Designing a minibinder against an iron-only hydrogenase system regulator

The surface this binder covers is a patch of β-sheet, largely hydrophobic, with an exposed edge strand and a few charged residues around it. It belongs to the iron-only hydrogenase system regulator of Anaerotruncus colihominis, and the sequence shown may be one domain of that protein. Every structure and outcome here is a computer model's prediction, and none is a laboratory measurement.

Target sequence: MDTRIALIGIIVEEPSAADRINAVLHEYAPYIVGRMGIPYRQKEVCIISVVIDAPGDLISALSGKLGMLGGVSIKTVYSKVPAGKDPGACAG

Starting binder, 91 residues: MNESEEKLSKLIILFLRQFVALIAFIIENSKDKKLKKKPYFEVSRKVMSKKAMEEFAERLRRQLKAIGKVSISVKIKETEDKVKLEIEIER

In silico complex, binder last:
């Protein structure tokens, strides 16, 4: 089974979203390698970064769940994939 | 070290460098005398030991002190499966 490494950047624009973000991240805890949180008071936002190592489908699901939360902006950056290999193209 | 562990180690190092850069940016651009919320970094103990986190914290203090006149407190907590670094910054 192929896994991928991704960096998920999360901008928390509403403080009330923090609990919902943490609940979603908890669902994926076994795959999360590391995370950080940084307040940026001038814009009254918080920045959360997460490094995840998981199958591509799980990373997409996590990104989707986070993207559906109100008061949150996210961007997901995947590590480079070797030439000639598609995510999820060959299961076995 | 195998290839998979090497890639993960390089990613953690980049992640730590991003943490330092973002904190440095806040120190240089914040008008507040005191950052009351604590920036934090948390990682699996399988990936980073407490000793490695302590070494990182020493470098972090050195780098941030060099930027400007700030007071930096570092706290490291270890749980069953994670090691966490929290910092507190005051001007």
């Amino acid at each position: 089974m192929d896994t991928r490494i991704a960096l998920i950047g999360i901008i928390v624009e509403e403080p009330s979203a923090a609990d919902r973000i943490n609940a979603v991240l908890h669902e994926y805890a076994p795959y999360i390698v590391g995370r950080m949180g940084i307040p940026y008071r001038q814009k009254e936002v918080c920045i959360i970064s997460v490094v995840i190592d998981a199958p591509g489908d799980l990373i997409s699901a996590l990104s989707g769940k986070l993207g559906m939360l109100g008061g949150v902006s996210i961007k997901t950056v995947y590590s480079k994939v070797p030439a000639g290999k598609d995510p999820g193209a060959c299961a076995g | 070290m195998n290839e998979s562990e090497e890639k993960l180690s390089k990613l953690i190092i980049l992640f730590l460098r991003q943490f330092v850069a973002l904190i440095a940016f806040i120190i240089e651009n914040s008008k507040d005398k005191k950052l009351k919320k604590k920036p934090y970094f948390e990682v699996s103990r399988k990936v980073m030991s407490k000793k490695a986190m302590e070494e990182f914290a020493e470098r972090l203090r050195r780098q941030l002190k060099a930027i400007g006149k700030v007071s930096i407190s570092v706290k490291i907590k270890e749980t069953e499966d994670k090691v966490k670094l929290e910092i507190e910054i005051e001007r």

The binder's first helix lies across the sheet, with Phe15 among the target's Leu7, Gly34, Arg35, Met36, Ser49 and Val51. Its second strand runs along the target's edge, where binder residues Tyr40, Glu42 and Ser44 form backbone hydrogen bonds to the target's Gly37, Arg35 and Val33, respectively. All swaps are in the binder, and each mutant is built from and compared with the current lead, initially this starting design.

1. What does F19L+D32N do to the starting design? It is predicted to be neutral, and the lead is unchanged. Phe19, in the first helix, rests against the target's Met36 and Ile38, while Asp32, in a loop, only grazes the target's Arg41. Leucine keeps the hydrophobic character with less bulk, and asparagine removes a charge. The model cannot place this mutant reliably, however, so the tie is weak evidence that either swap is tolerated.

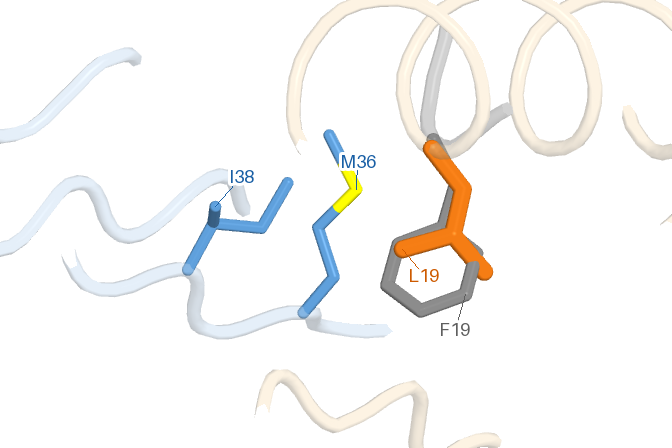
F19L overlaid on the earlier pose beside the target's Met36 and Ile38, with the old side chain in gray, the new one in orange and target residues in blue. Throughout, dashed lines are the polar contacts of just the one model drawn; some don't hold up in repeat predictions, and the text doesn't count them.

2. How does a charge reversal in the second helix, E55R, fare? It ranks about level with the current lead and is not kept. Neither glutamate nor arginine makes a lasting contact with the target here, which probably explains the indifference. Elsewhere, the binder's Phe15 picks up the target's Val50, with no evident benefit.

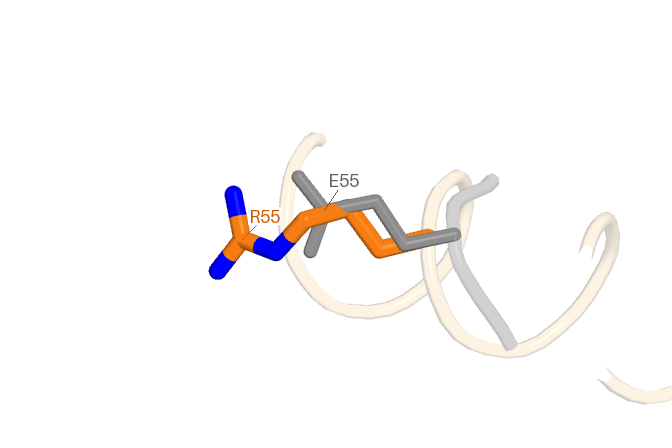
E55R, with no target residue near enough to be drawn.

3. And if the swaps are I12L+P39K? The mutant ranks lower and is dropped. Ile12, in the first helix, brushes the target's Val33, and the binder's loop residue Pro39 sits against the target's own Pro39. The mutant's position on the target is uncertain. Replacing a rigid ring with a flexible, charged lysine may loosen the approach to the second strand, but the reshaped side chain at position 12 could also be responsible.

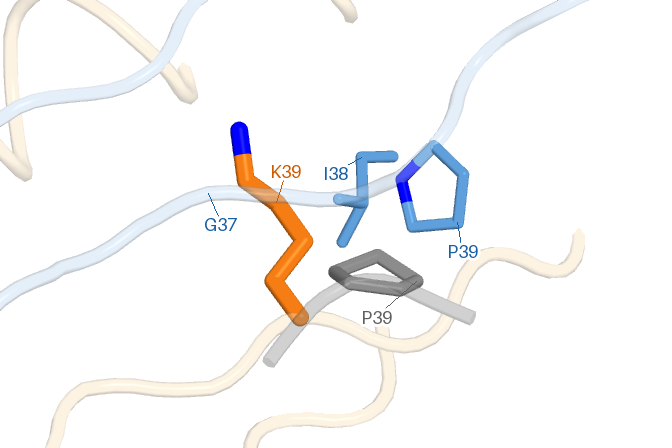
P39K near the target's Gly37, Ile38 and Pro39.

4. What comes of F15W+I23L, both in the first helix? This mutant scores above the current lead and replaces it. Trp15 keeps the neighbors of Phe15, reaches the target's Val50 and forms a hydrogen bond to the target's Ser49. Leu23 meets the target's Ile38, where Ile23 has no consistent partner, while the binder's Val47 loses the target's Val33. Tryptophan plausibly suits this spot because it offers a broad ring and an NH donor to a hydrophobic patch containing a serine, though either swap may contribute to the gain.

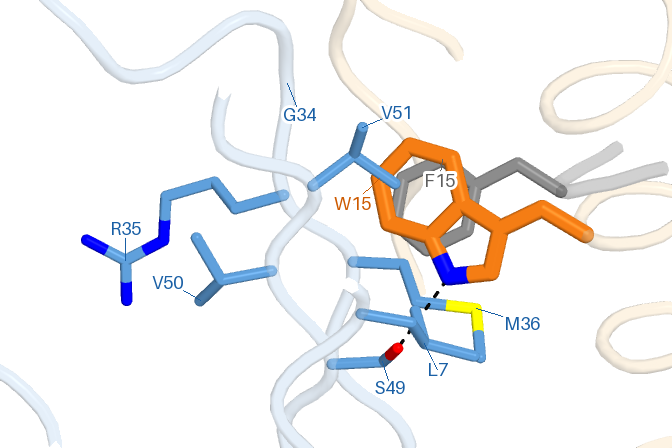
F15W among the target's Leu7, Gly34, Arg35, Met36, Ser49, Val50 and Val51.

5. Where does Y40W, in the binder's second strand, leave the design? It ranks higher and becomes the lead. Tryptophan gives up the tyrosine's hydrogen bond to the target's Arg35, but still lies along Arg35, Met36 and Gly37 and keeps the backbone bond to Gly37. The helix contacts shift too: Ile12 gains the target's Val51, while Leu11, Trp15 and Leu23 lose the target's Val51, Val50 and Ile38, respectively. Since this swap comes alone, the gain belongs to it, perhaps because a wider ring covers the edge strand better.

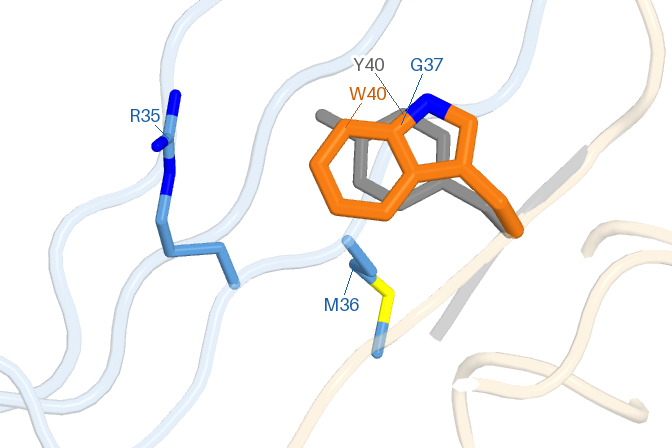
Y40W alongside the target's Arg35, Met36 and Gly37.

6. What happens with F19M+I26W+K37M+W40M? The mutant scores below the current lead, which stays. In the helix, Met19 holds the target's Met36 but loses Ile38, and Trp26 trades the target's Tyr40 for Ile38 and Ile47. In the strands, Met37 only skims the target's Pro39, which Lys37 rests against, and Met40 keeps its backbone bond but loses the target's Arg35. The binder's Leu22 and Pro39 also lose contacts, although others appear, including a hydrogen bond from its Lys82 to the backbone of the target's Ile32. Replacing aromatic rings with flexible methionines may cover the sheet less well, but no single swap can be blamed.

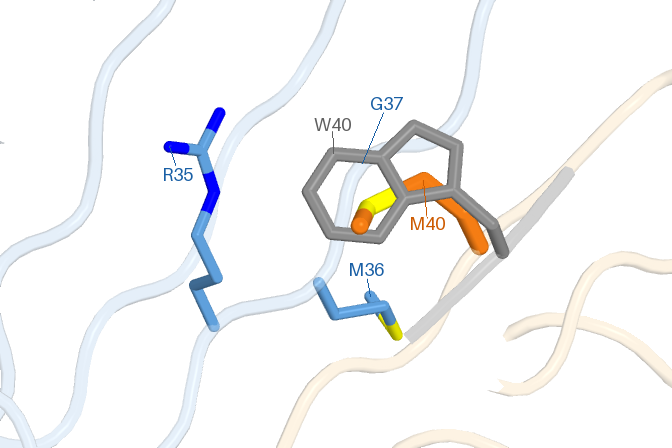
W40M beside the target's Arg35, Met36 and Gly37.

7. How does the design respond to W15F+K36R? It ranks worse, so neither swap is retained. Phe15 touches much the same patch as tryptophan, plus the target's Leu7, but cannot form the hydrogen bond to the target's Ser49. Lys36, in the first strand, lies against the target's like-charged Arg41, whereas Arg36 has no regular partner. The binder's Leu8 and Ile12 also lose the target's Val33 and Val51, respectively. Together with the fourth mutant, this suggests a preference for tryptophan at position 15, although neither comparison isolates it.

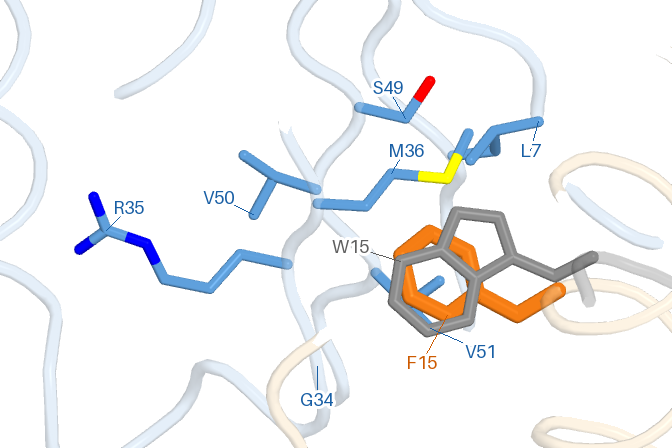
W15F with the target's Leu7, Gly34, Arg35, Met36, Ser49, Val50 and Val51.

8. What is the effect of F41V in the second strand? The swap is predicted to be beneficial and is carried forward. Valine touches the target's Met36 just as phenylalanine does, and the binder's Ser44 adds a nonpolar contact with the target's Val33. The contacts explain little of the gain. Valine's branched side chain favors β-strands, and its smaller size may let this strand settle more closely against the target.

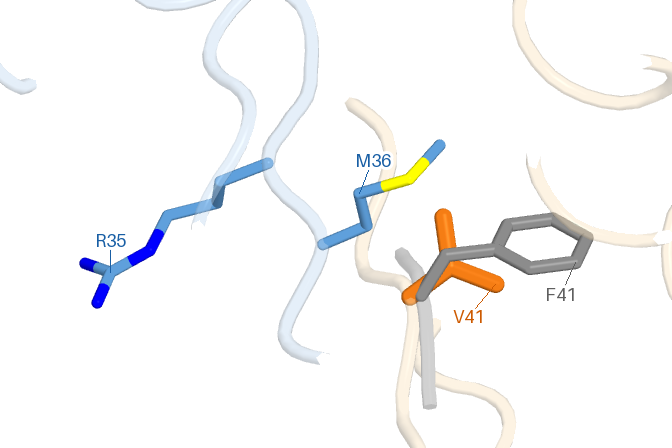
F41V next to the target's Arg35 and Met36.

9. What about L8N+I26T+K38Q+E42D? This mutant ranks lower and is set aside. In the helix, Asn8 keeps the target's Ile5 but loses Val33, and Thr26 only glances off the target's Tyr40, which Ile26 contacts fully. Gln38, in a loop, loses the lysine's faint touch on the target's Gly37 and Pro39, and the two proteins' Pro39 residues part. Asp42 keeps the backbone bond to the target's Arg35 and adds a salt bridge to it, and the binder's Lys82 again bonds to the target's Ile32. A likely reading is that these polar gains cannot repay the lost hydrophobic contact.

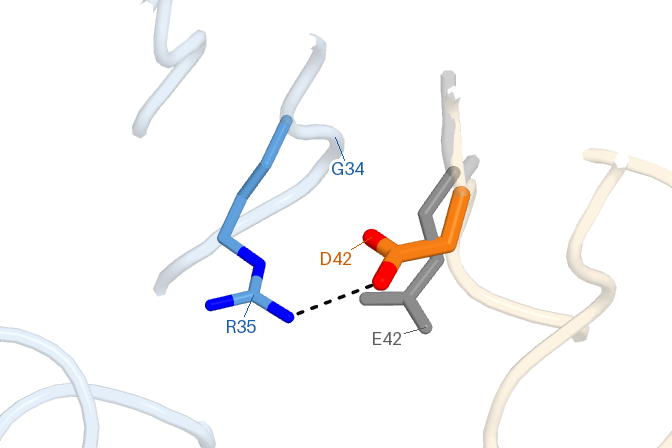
E42D near the target's Gly34 and Arg35.

10. How does K37G+S44F compare? It scores far below the current lead and is discarded. Lys37, in the first strand, leans on the target's Pro39, and Ser44, in the second, pairs its backbone with the target's Val33. The model finds no dependable arrangement for the mutant. Glycine removes a side chain and can weaken a strand, while phenylalanine may crowd the strand pairing, so either could be the cause.

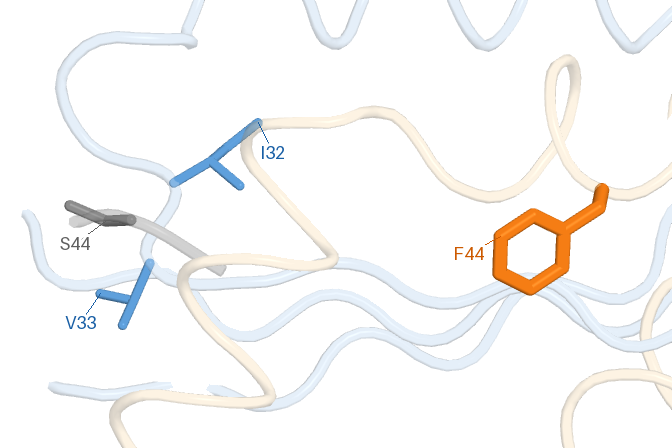
S44F superimposed on the earlier pose, by the target's Ile32 and Val33.

11. What follows from I12R+F19Y+L23I+F25M, all in the first helix? The mutant ranks far worse, and the lead holds. Before the swaps, Ile12 contacts the target's Val33 and Val51, Phe19 its Met36 and Ile38, and Phe25 its Tyr40, while Leu23 just reaches its Ile38. Afterward the placement is too uncertain to read contacts from. Bringing a charge and a hydroxyl onto hydrophobic surface is a plausible cost, but the swaps cannot be separated.

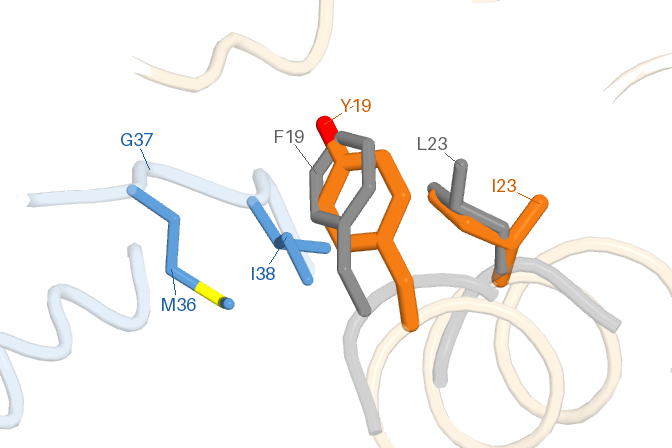
F19Y and L23I overlaid on the earlier pose, near the target's Met36, Gly37 and Ile38.

12. Does L11N+V47A change the ranking? It is predicted to be neutral and is not adopted. Asn11, in the first helix, still touches the target's Ile5, as leucine does. Ala47, in a loop, retains only a trace of valine's contact with the target's Val33, and the binder's Lys37 gains the target's Glu44. Both swapped positions appear more forgiving, perhaps because they lie toward the rim of the interface.

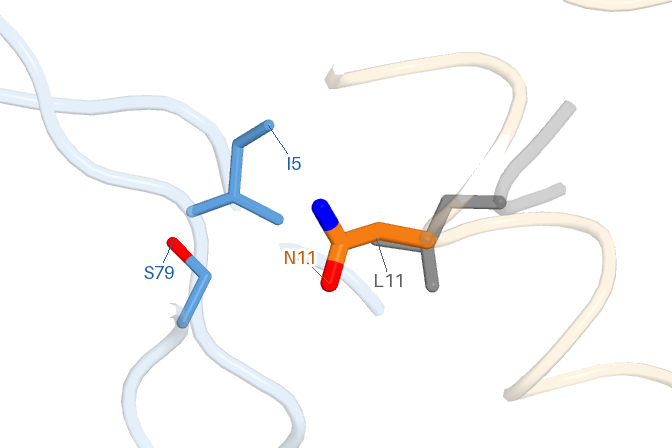
L11N near the target's Ile5 and Ser79.

13. Where does F19Y+L22F land? It ranks far lower and goes no further. Both Phe19 and Leu22 press from the helix onto the target's Ile38, with Phe19 also on Met36, and the mutant cannot be placed with any assurance. The added hydroxyl may lack a partner, or the larger ring at 22 may not fit. Both mutants containing Tyr19 fall steeply, which casts suspicion on it, though it never appears alone.

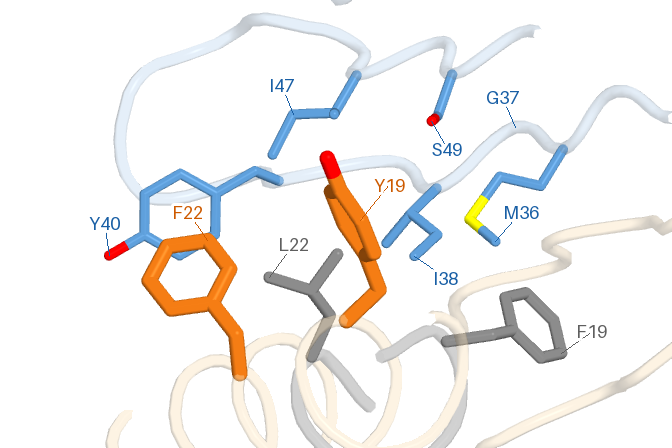
F19Y and L22F set on the earlier pose, with the target's Met36, Gly37, Ile38, Tyr40, Ile47 and Ser49.

14. What does the model make of K7R+L35Y? The pair ranks better and joins the lead. Lys7, in the first helix, grazes the target's Val81, and Leu35, in the first strand, grazes the target's Pro39, but neither replacement stays in touch with the target. The binder's Leu23 does regain the target's Ile38. The swapped residues' contacts do not explain the improvement, which may act indirectly through the binder's own fold.

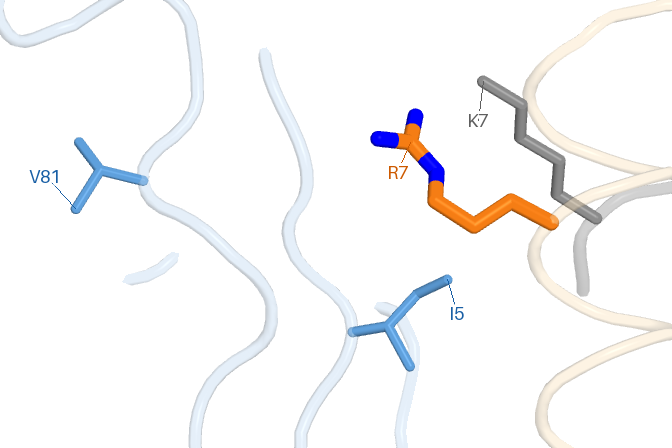
K7R with the target's Ile5 and Val81.

15. How does K37I+S44D turn out? It scores above the current lead and takes its place. Ile37 keeps the target's Pro39 and extends to its Arg41, and the binder's Pro39 adds the target's Ile38. Asp44 preserves both the backbone bond and the close contact that serine has with the target's Val33. Isoleucine favors strands and removes a positive charge near an arginine, which may help, although the aspartate's share is unknown.

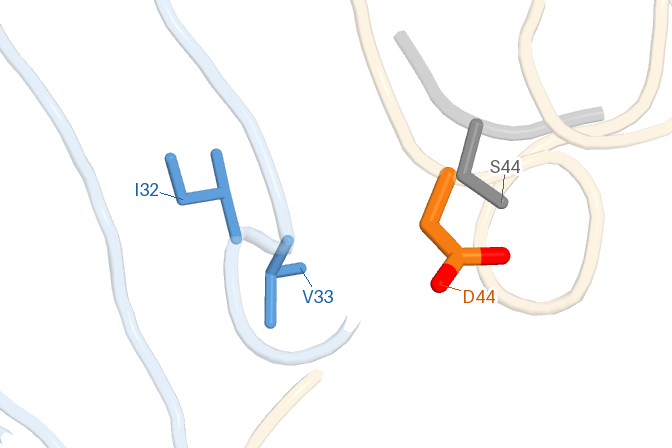
S44D beside the target's Ile32 and Val33.

16. What results from S4R+I26V+E28K+N29D, along the first helix? The combination is predicted to be beneficial and is kept. Where Ser4 has no regular partner, Arg4 forms a salt bridge with the target's Asp53. Val26 touches the target's Ile38 as well as the Tyr40 that isoleucine reaches. Asp29 trades asparagine's backbone hydrogen bond with the target's Gln42 for a hydrogen bond and close contact with the target's Tyr40, which the binder's Phe25 also regains. Position 28 stays clear of the target with either charge. The helix seems better anchored at both ends, though the credit cannot be divided.

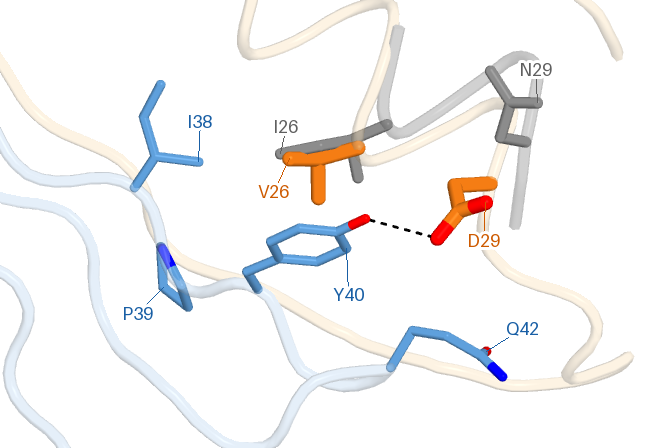
I26V and N29D near the target's Ile38, Pro39, Tyr40 and Gln42.

This last mutant is the best design overall. It ranks far above the start, has a confidently predicted interface, and carries S4R+K7R+F15W+I23L+I26V+E28K+N29D+L35Y+K37I+Y40W+F41V+S44D.

Final binder: MNEREERLSKLIILWLRQFVALLAFVIKDSKDKKYKIKPWVEVDRKVMSKKAMEEFAERLRRQLKAIGKVSISVKIKETEDKVKLEIEIER

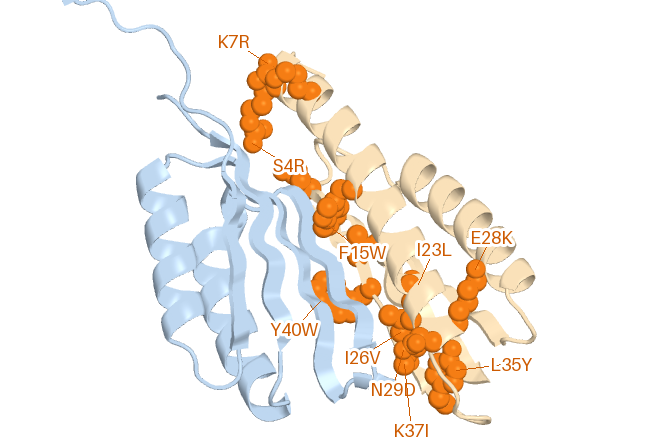
The whole final complex, with the target in pale blue, the binder in pale orange and side chains that differ from the start as orange spheres.

What, then, does this target want? The predictions favor a binder strand that pairs with the target's Val33, Arg35 and Gly37 through binder positions 44, 42 and 40. The clearest side-chain preferences, each from a lone swap, are tryptophan over tyrosine at 40 and valine over phenylalanine at 41. Small polar residues suit position 44, and isoleucine at 37 fits beside the target's Pro39 and Arg41.

Across the sheet, the predictions favor a hydrophobic helix face: Leu8 and Ile12 by the target's Val33, Trp15 bonding to the target's Ser49, and Phe19, Leu22, Leu23, Phe25 and Val26 covering the target's Met36, Ile38 and Tyr40. Charged partners fit at the helix ends, with Arg4 facing the target's Asp53 and Asp29 its Tyr40. The choices to avoid, all inferred from combined swaps, are polar or charged residues at binder positions 8, 12 and 26, tyrosine at 19, extra bulk at 22 or 44, glycine at 37 and lysine in place of the binder's Pro39.